The target is a nuclear transport factor 2 family protein from Prosthecobacter sp.: MKTTPPQVLSDYFAAVNDGRTDDAAACFSADALVHDESHDHQGREVIRAWMEETTLKYHPKVVVTQIQDVGRAFAATGMVSGTFPGSPLQFDYTFTVSGEEISHLSIR

The starting binder was a nanobody, numbered here sequentially rather than by an antibody scheme: QVQLVESGGGLVQPRGSLRLSCAASGFTSDDYFMSWYRQAPGKEREMVSTIRYDPSSTNYSDSVKGRFTISRDNAKNTVYLHMNSLKPEDTAVYYCNAETRRDDPWGQGTQVTVSS

The predicted pose of the binder on its target:
Amino acid sequence: MKTTPPQVLSDYFAAVNDGRTDDAAACFSADALVHDESHDHQGREVIRAWMEETTLKYHPKVVVTQIQDVGRAFAATGMVSGTFPGSPLQFDYTFTVSGEEISHLSIR
Amino acid sequence: QVQLVESGGGLVQPRGSLRLSCAASGFTSDDYFMSWYRQAPGKEREMVSTIRYDPSSTNYSDSVKGRFTISRDNAKNTVYLHMNSLKPEDTAVYYCNAETRRDDPWGQGTQVTVSS
């Protein structure tokens, strides 16, 4: 296999699906950036707080349907369910990985 | 405080069309989701359609799939419900709702009446 996705991506989705926000945050580098919809979350501690807040409100579960190496990043498509209206909805993820940690995540 | 104002309701003939608008004020791109609900006389409020801030991700109740389309213009902070092939059972007050980081406001509603 020429393009096996990094293990950290699988660890991230597993932690999210188990509601383990501390473990999900540990997948990010200390200075990572998350761009989620209209918001930026800079740094692991800010990211952890954001994930805990949204996990408590919506209890999300992600079924990842595709992960593709797109050169300098990995693109994932997920069907996300939770307590929000209109569940499930599709989310598109773009990950940048550095040193086995996520350094940048854009969620669209 | 985020405020939502619906418009575009009215009286329409069966198989007609309407476009509802939900204008948001008092916030700048703070929502996770925006939704349309409706409540017919004597019935509970039901979800009609939902759209994320990223407008490519939408969902619909089974009763409106293929007839209604939700869309949004983030530059105008406005969400639309394009209603086609309207039926008398679509008669209801239509409400806009936002799910945001801070609160989950509702609009006051706009009446849609499809003549029988």

The site had three parts. A target loop and strand from Phe84 to Asp92 offered nonpolar side chains and exposed backbone, a helix presented Glu53, Thr54, Lys57 and Tyr58, and a polar patch comprised Asp36 to His39, with Arg108 nearby. The nanobody met the polar patch with CDR1 and CDR2, the loop and strand mainly with CDR2, and the helix with CDR1 and CDR3. All structures and binding changes here came from computational prediction, not laboratory measurement.

The first design, D30Y+R52L+D54K, ranked far worse than the start. Binder Arg52 had formed a salt bridge with target Glu37, rested against Leu89 and Phe91, and hydrogen-bonded to the backbone of Gln90 and Arg108. Leucine cannot make those polar contacts, a plausible cost, but the variant could not be placed reliably and the blame cannot be divided.

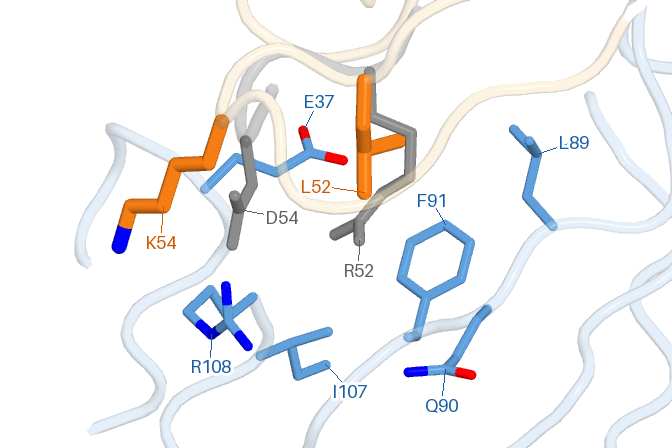
R52L and D54K near target Glu37, Leu89, Phe91 and Arg108, with old side chains in gray, new ones in orange and target residues in blue. In every panel, a dashed line is a polar contact in that particular model; the text goes by what most predictions agree on, which may be fewer bonds.

R52Y+D54Q was strongly disfavored by the calculation. The binder shifted, bringing its Tyr52 against target Phe84, Pro85 and Leu89, while its Gln54 hydrogen-bonded to target Trp50. Binder Phe33 lost its packing with target Phe84 and Leu89. The new contacts apparently did not make up for the original arrangement.

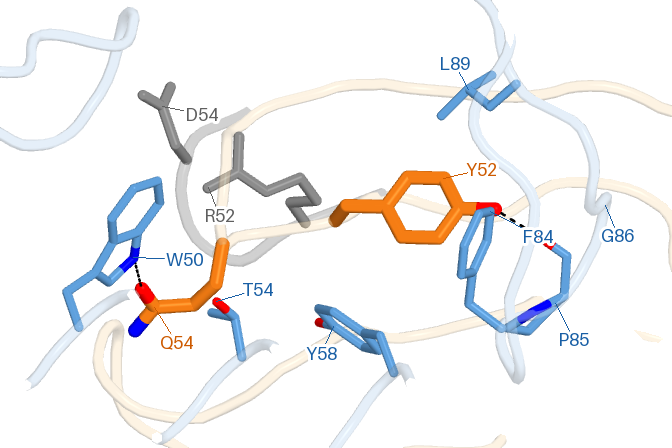
R52Y and D54Q near target Trp50, Phe84, Pro85 and Leu89, with the old binder laid onto the new pose.

D30S alone sharply reduced predicted binding. Binder Asp30 had hydrogen-bonded to target His39, whereas the shorter serine only grazed Glu37 and Ser38. In this setting, the bond to the histidine may have helped position CDR1.

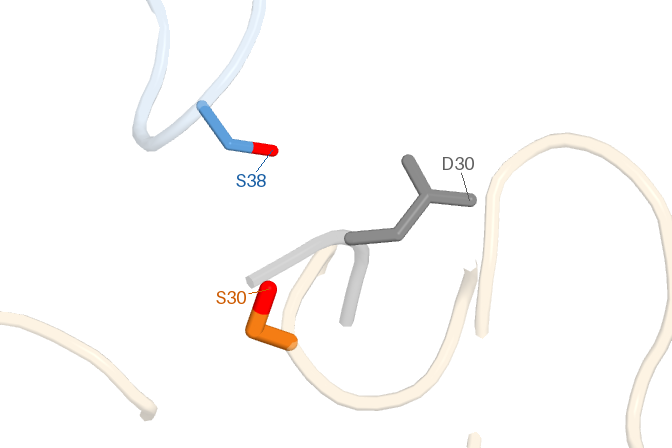
D30S beside target Ser38, with the old binder laid onto the new pose.

S35V+R101L underperformed in silico. Binder Val35 made closer contact with target Pro85 than serine had, and binder Leu101 lay along target Glu53, Thr54 and Tyr58. However, the arginine's salt bridge to Glu53 disappeared, as did the bond from binder Arg52 to the target's Gln90 backbone. These losses may have outweighed the added packing.

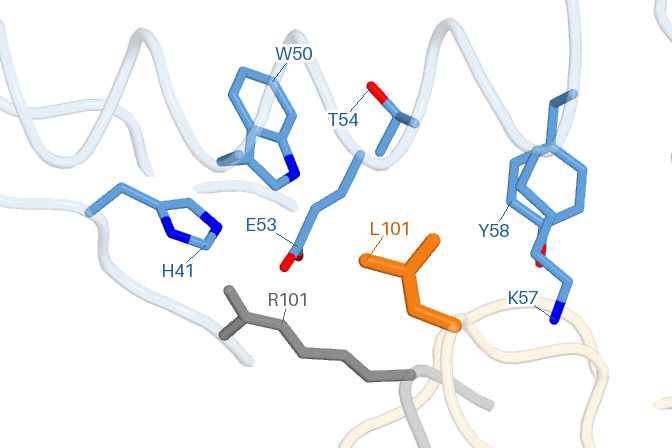
R101L beside target Glu53, Thr54, Lys57 and Tyr58.

S29L was predicted to be highly deleterious. Binder Ser29 had bonded to target Ser38 through its backbone, which leucine could in principle also do. With no dependable pose for the variant, the contacts do not explain the drop.

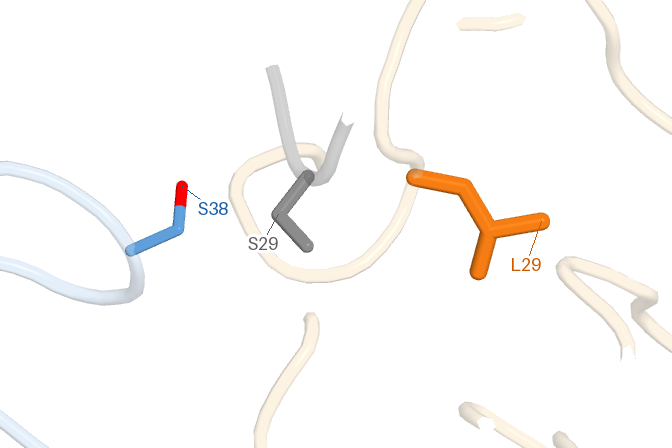
S29L beside target Ser38, with the variant laid onto the earlier design's pose.

With Y32V+D54F+R101F, predicted binding fell steeply. The replacements removed the binder tyrosine that lay against target Thr54 and Tyr58, the aspartate beside target Arg108, and the arginine paired with target Glu53. The resulting complex was too uncertain to show which loss mattered.

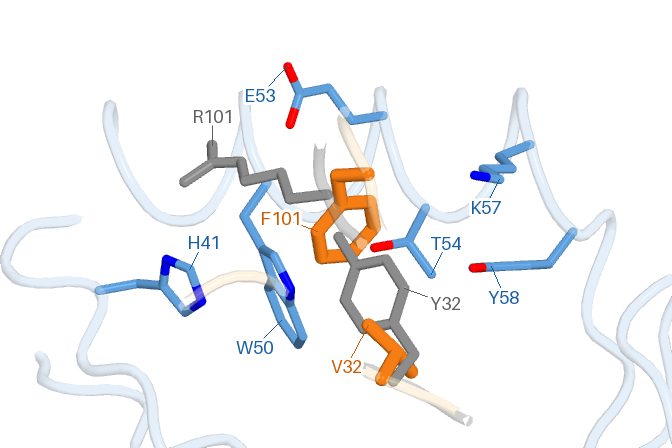
R101F and Y32V near target Glu53, Thr54, Lys57 and Tyr58.

R52N+T100D ranked far worse, leaving the start as the incumbent. Asparagine lacks the reach and charge with which binder Arg52 had engaged target Glu37, while binder Thr100 had bonded to target Lys57 only through its backbone. That makes position 52 the likelier culprit, though no reliable pose emerged to support the idea.

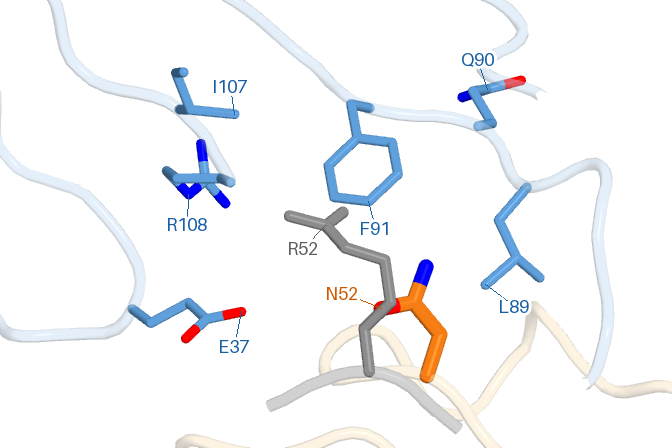
R52N among target Glu37, Leu89, Gln90, Phe91 and Arg108.

E99K improved predicted binding and became the incumbent. Binder Glu99 had formed a salt bridge with target Lys57 and a hydrogen bond with Tyr58. Lysine gave up both and kept only the packing against target Pro85, which suits its long hydrocarbon stem. Elsewhere, binder Tyr32 moved from target Thr54 to His39, and binder Arg52 gained packing with target Arg108. A small resettling may have helped, since the local contacts alone do not explain the gain.

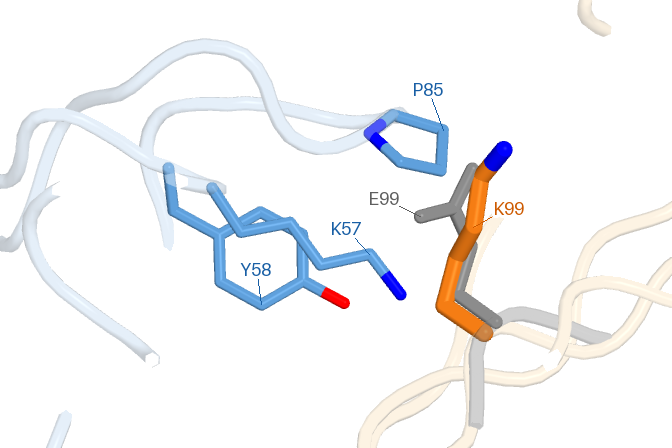
E99K beside target Lys57, Tyr58 and Pro85.

Added to this incumbent, R101L ranked worse. The leucine covered target Thr54, Lys57 and Tyr58 but surrendered the salt bridge with Glu53, and the packing just gained by binder Tyr32 and Arg52 vanished. In the loop as it stood, nonpolar contact seemed a poor trade for the charge pair.

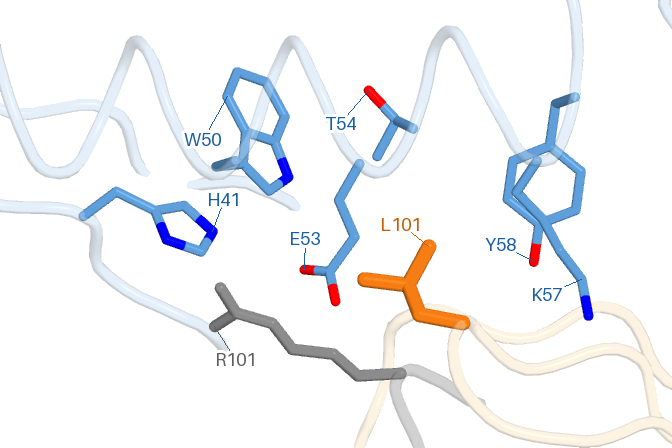
R101L near target Trp50, Glu53, Thr54, Lys57 and Tyr58.

The calculation strongly disfavored D31E+S35L+D54K and found no convincing placement for it. Binder Asp54 had sat against target Arg108, where a lysine could be repelled, and binder Ser35 already touched target Pro85, where a leucine might not fit. Binder Asp31 had only brushed target Glu37. None of the replacements was isolated here.

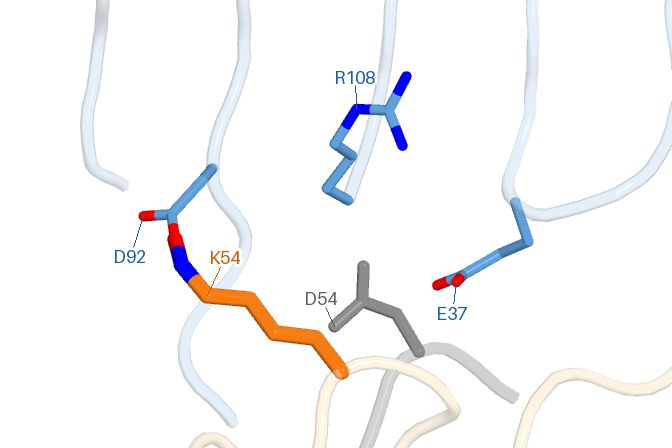
D54K near target Glu37, Asp92 and Arg108.

D104E greatly reduced predicted binding. Binder Asp104 had formed a salt bridge with target Lys57, and glutamate keeps that charge while adding one methylene group. Even so, the pose became uncertain, suggesting that side-chain length mattered, either for the bridge or for the shape of CDR3.

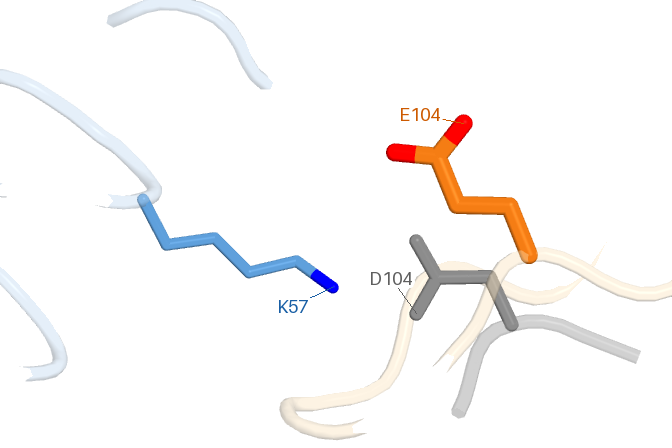
D104E beside target Lys57.

D30F+F33Y+S56I underperformed by a wide margin in silico. Binder Phe33 had nestled among target Tyr58, Phe84 and Leu89, a nonpolar setting where an added hydroxyl could be costly to bury. Bulkier groups also replaced binder Asp30, against target His39, and binder Ser56, near target Arg108. Without a trustworthy pose, any of them could have been responsible.

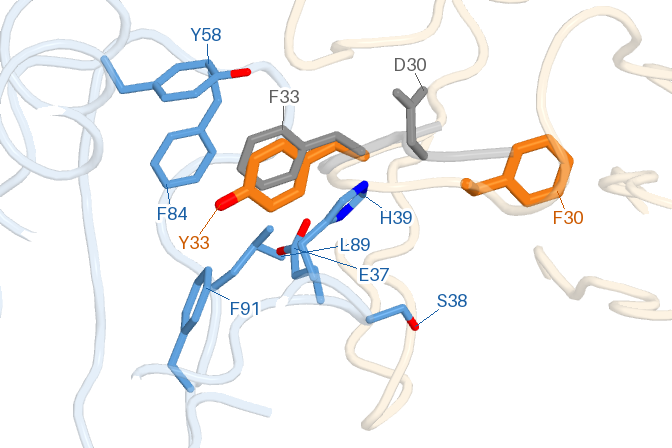
F33Y and D30F near target His39, Tyr58, Phe84, Leu89 and Phe91.

T100G+R101L outperformed the incumbent in silico and was carried forward alongside E99K. Binder Leu101 lost the arginine's salt bridge but lay across target Glu53, Thr54, Lys57 and Tyr58. The backbone bond from binder position 100 switched from target Lys57 to Tyr58, which also bonded to the leucine's backbone, and binder Asp31 gained a hydrogen bond to target His39.

R101L alone had ranked worse on the same incumbent, so the glycine made the difference between those two designs. Its flexible backbone may have let the leucine settle onto the helix, although T100G was never tried alone.

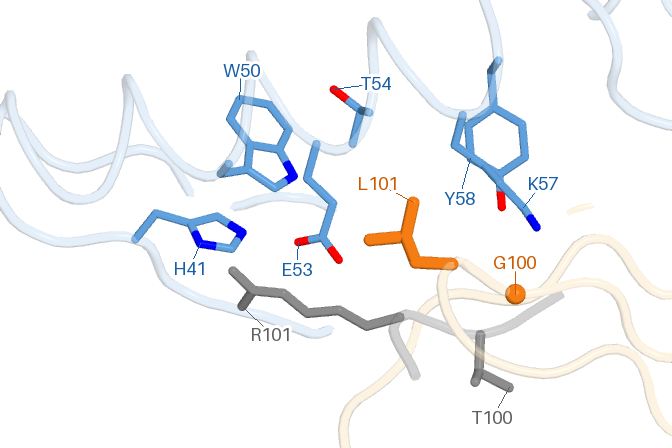
R101L and T100G beside target Glu53, Thr54, Lys57 and Tyr58.

S35L ranked far worse than the new incumbent. The leucine reached target Pro85, which the serine now scarcely touched, but binder Phe33 and Thr50 both lost their packing with that proline. Binder Tyr32 found new hydrogen bonds to target Asp36 and Trp50, while binder Asp31 lost target His39. The larger side chain seems to have won its contact by displacing its neighbors.

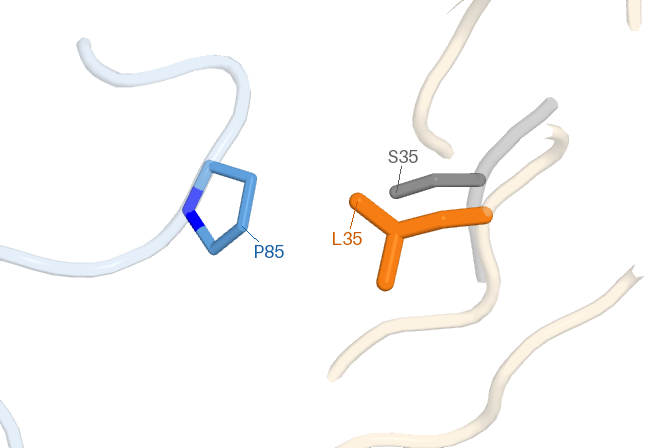
S35L beside target Pro85.

N59E was predicted to be strongly deleterious. Binder Asn59 had hydrogen-bonded to the backbone of target Gly86 and Pro88, whereas glutamate merely rested against Gly86. An amide can donate hydrogen bonds to backbone carbonyls and a charged carboxylate cannot, which probably accounts for the result.

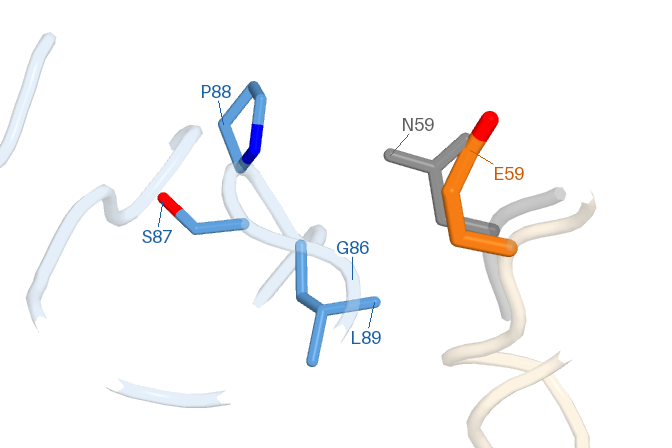
N59E beside target Gly86, Ser87, Pro88 and Leu89.

For S57Q+T58E, predicted binding was much reduced. Binder Ser57 had hydrogen-bonded to the backbone of target Gln90, while binder Thr58 only skimmed target Leu89. Glutamine may have been too long for such a close approach, but the pose was unreliable and the added charge could also have contributed.

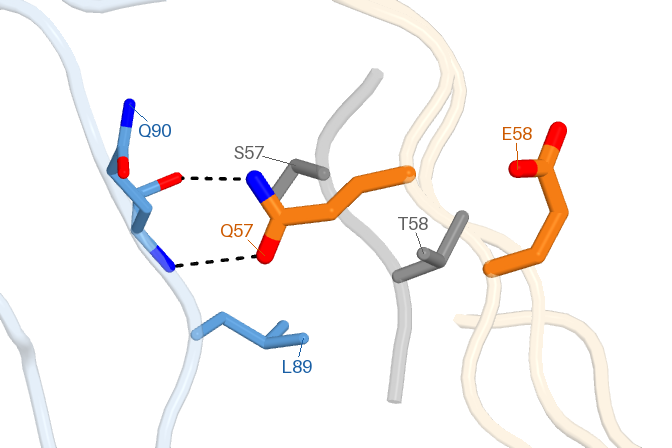
S57Q and T58E near target Leu89 and Gln90.

D30S+D54S+D103L was favored by the calculation and became the incumbent. By this stage, binder Asp54 had a salt bridge with target Arg108 but also sat close to the negative charges of Glu37 and Asp92. Serine, only lightly touching target Gln90 and Asp92, may have relieved that repulsion. Neither Ser30 nor Leu103 of the binder made a steady contact, while its Asp31 settled against target Glu37 and Ser38 and its Tyr32 bonded to the Glu37 backbone.

No single replacement can take the credit. D30S had been very costly in the starting design, but binder Asp30 had since lost its hydrogen bond to target His39, so there was probably less to give up.

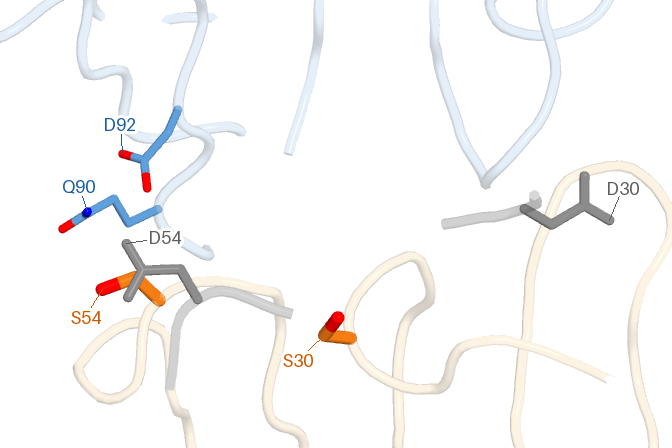
D54S and D30S with target Gln90 and Asp92, the old binder laid onto the new pose.

Y32V ranked worse. Binder Tyr32 had both leaned on target Glu37 and hydrogen-bonded to its backbone. Valine, short and without a hydroxyl, kept no lasting contact, and new packing between binder Leu101 and target Tyr58 apparently did not compensate.

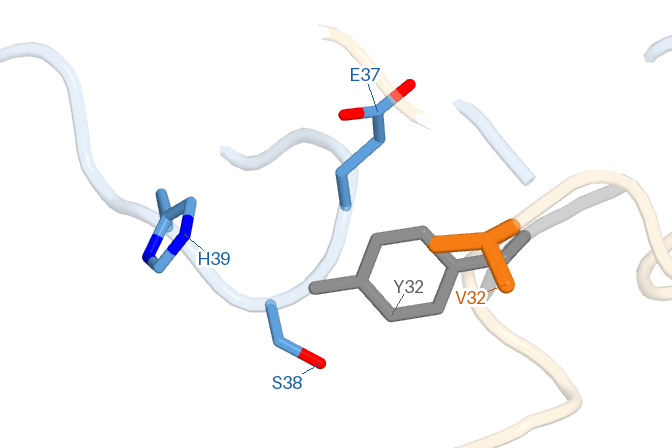
Y32V near target Glu37, Ser38 and His39.

The best design overall carried D30S+D54S+E99K+T100G+R101L+D103L. It ranked far better than the start, and its interface was predicted with confidence.

Its sequence was: QVQLVESGGGLVQPRGSLRLSCAASGFTSSDYFMSWYRQAPGKEREMVSTIRYSPSSTNYSDSVKGRFTISRDNAKNTVYLHMNSLKPEDTAVYYCNAKGLRLDPWGQGTQVTVSS

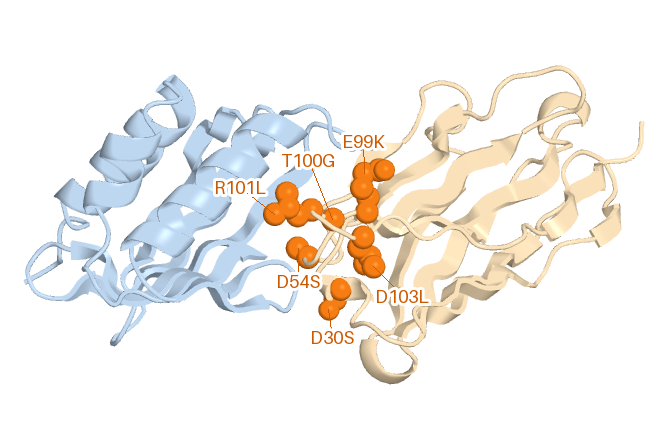
The whole final complex, with the target in pale blue, the binder in pale orange and side chains that differ from the start as orange spheres.

Against this target, the predictions favored a binder that combined nonpolar packing with hydrogen bonds to exposed backbone. In the final complex, binder Phe33 sat among target Tyr58, Phe84, Leu89 and Phe91, and binder Thr50 covered target Pro85 and Gly86. The binder's small polar Ser57 and Asn59 bonded to the target backbone at Gly86, Pro88 and Gln90. Binder Arg52 supplied a long, positive side chain, finally paired with target Asp36, and every design that replaced it ranked far worse, though always with other replacements present. At the polar patch, binder Asp31 and the aromatic Tyr32 held target Glu37 and Ser38, while a small neutral residue at binder position 54 belonged to the best combination.

In the binder's CDR3, the calculation preferred lysine to glutamate at 99, beside target Pro85, and favored leucine at 101 on the target helix only together with glycine at 100. Binder Arg102 ended up supplying the salt bridge to target Glu53. The clearest things to avoid in the binder, each tested alone, were leucine at 29 or 35, valine at 32, and glutamate at 59 or 104. Positions 30 and 101 depended on their surroundings, so a replacement disfavored there in one design could still belong to a better-ranked one once other residues had changed.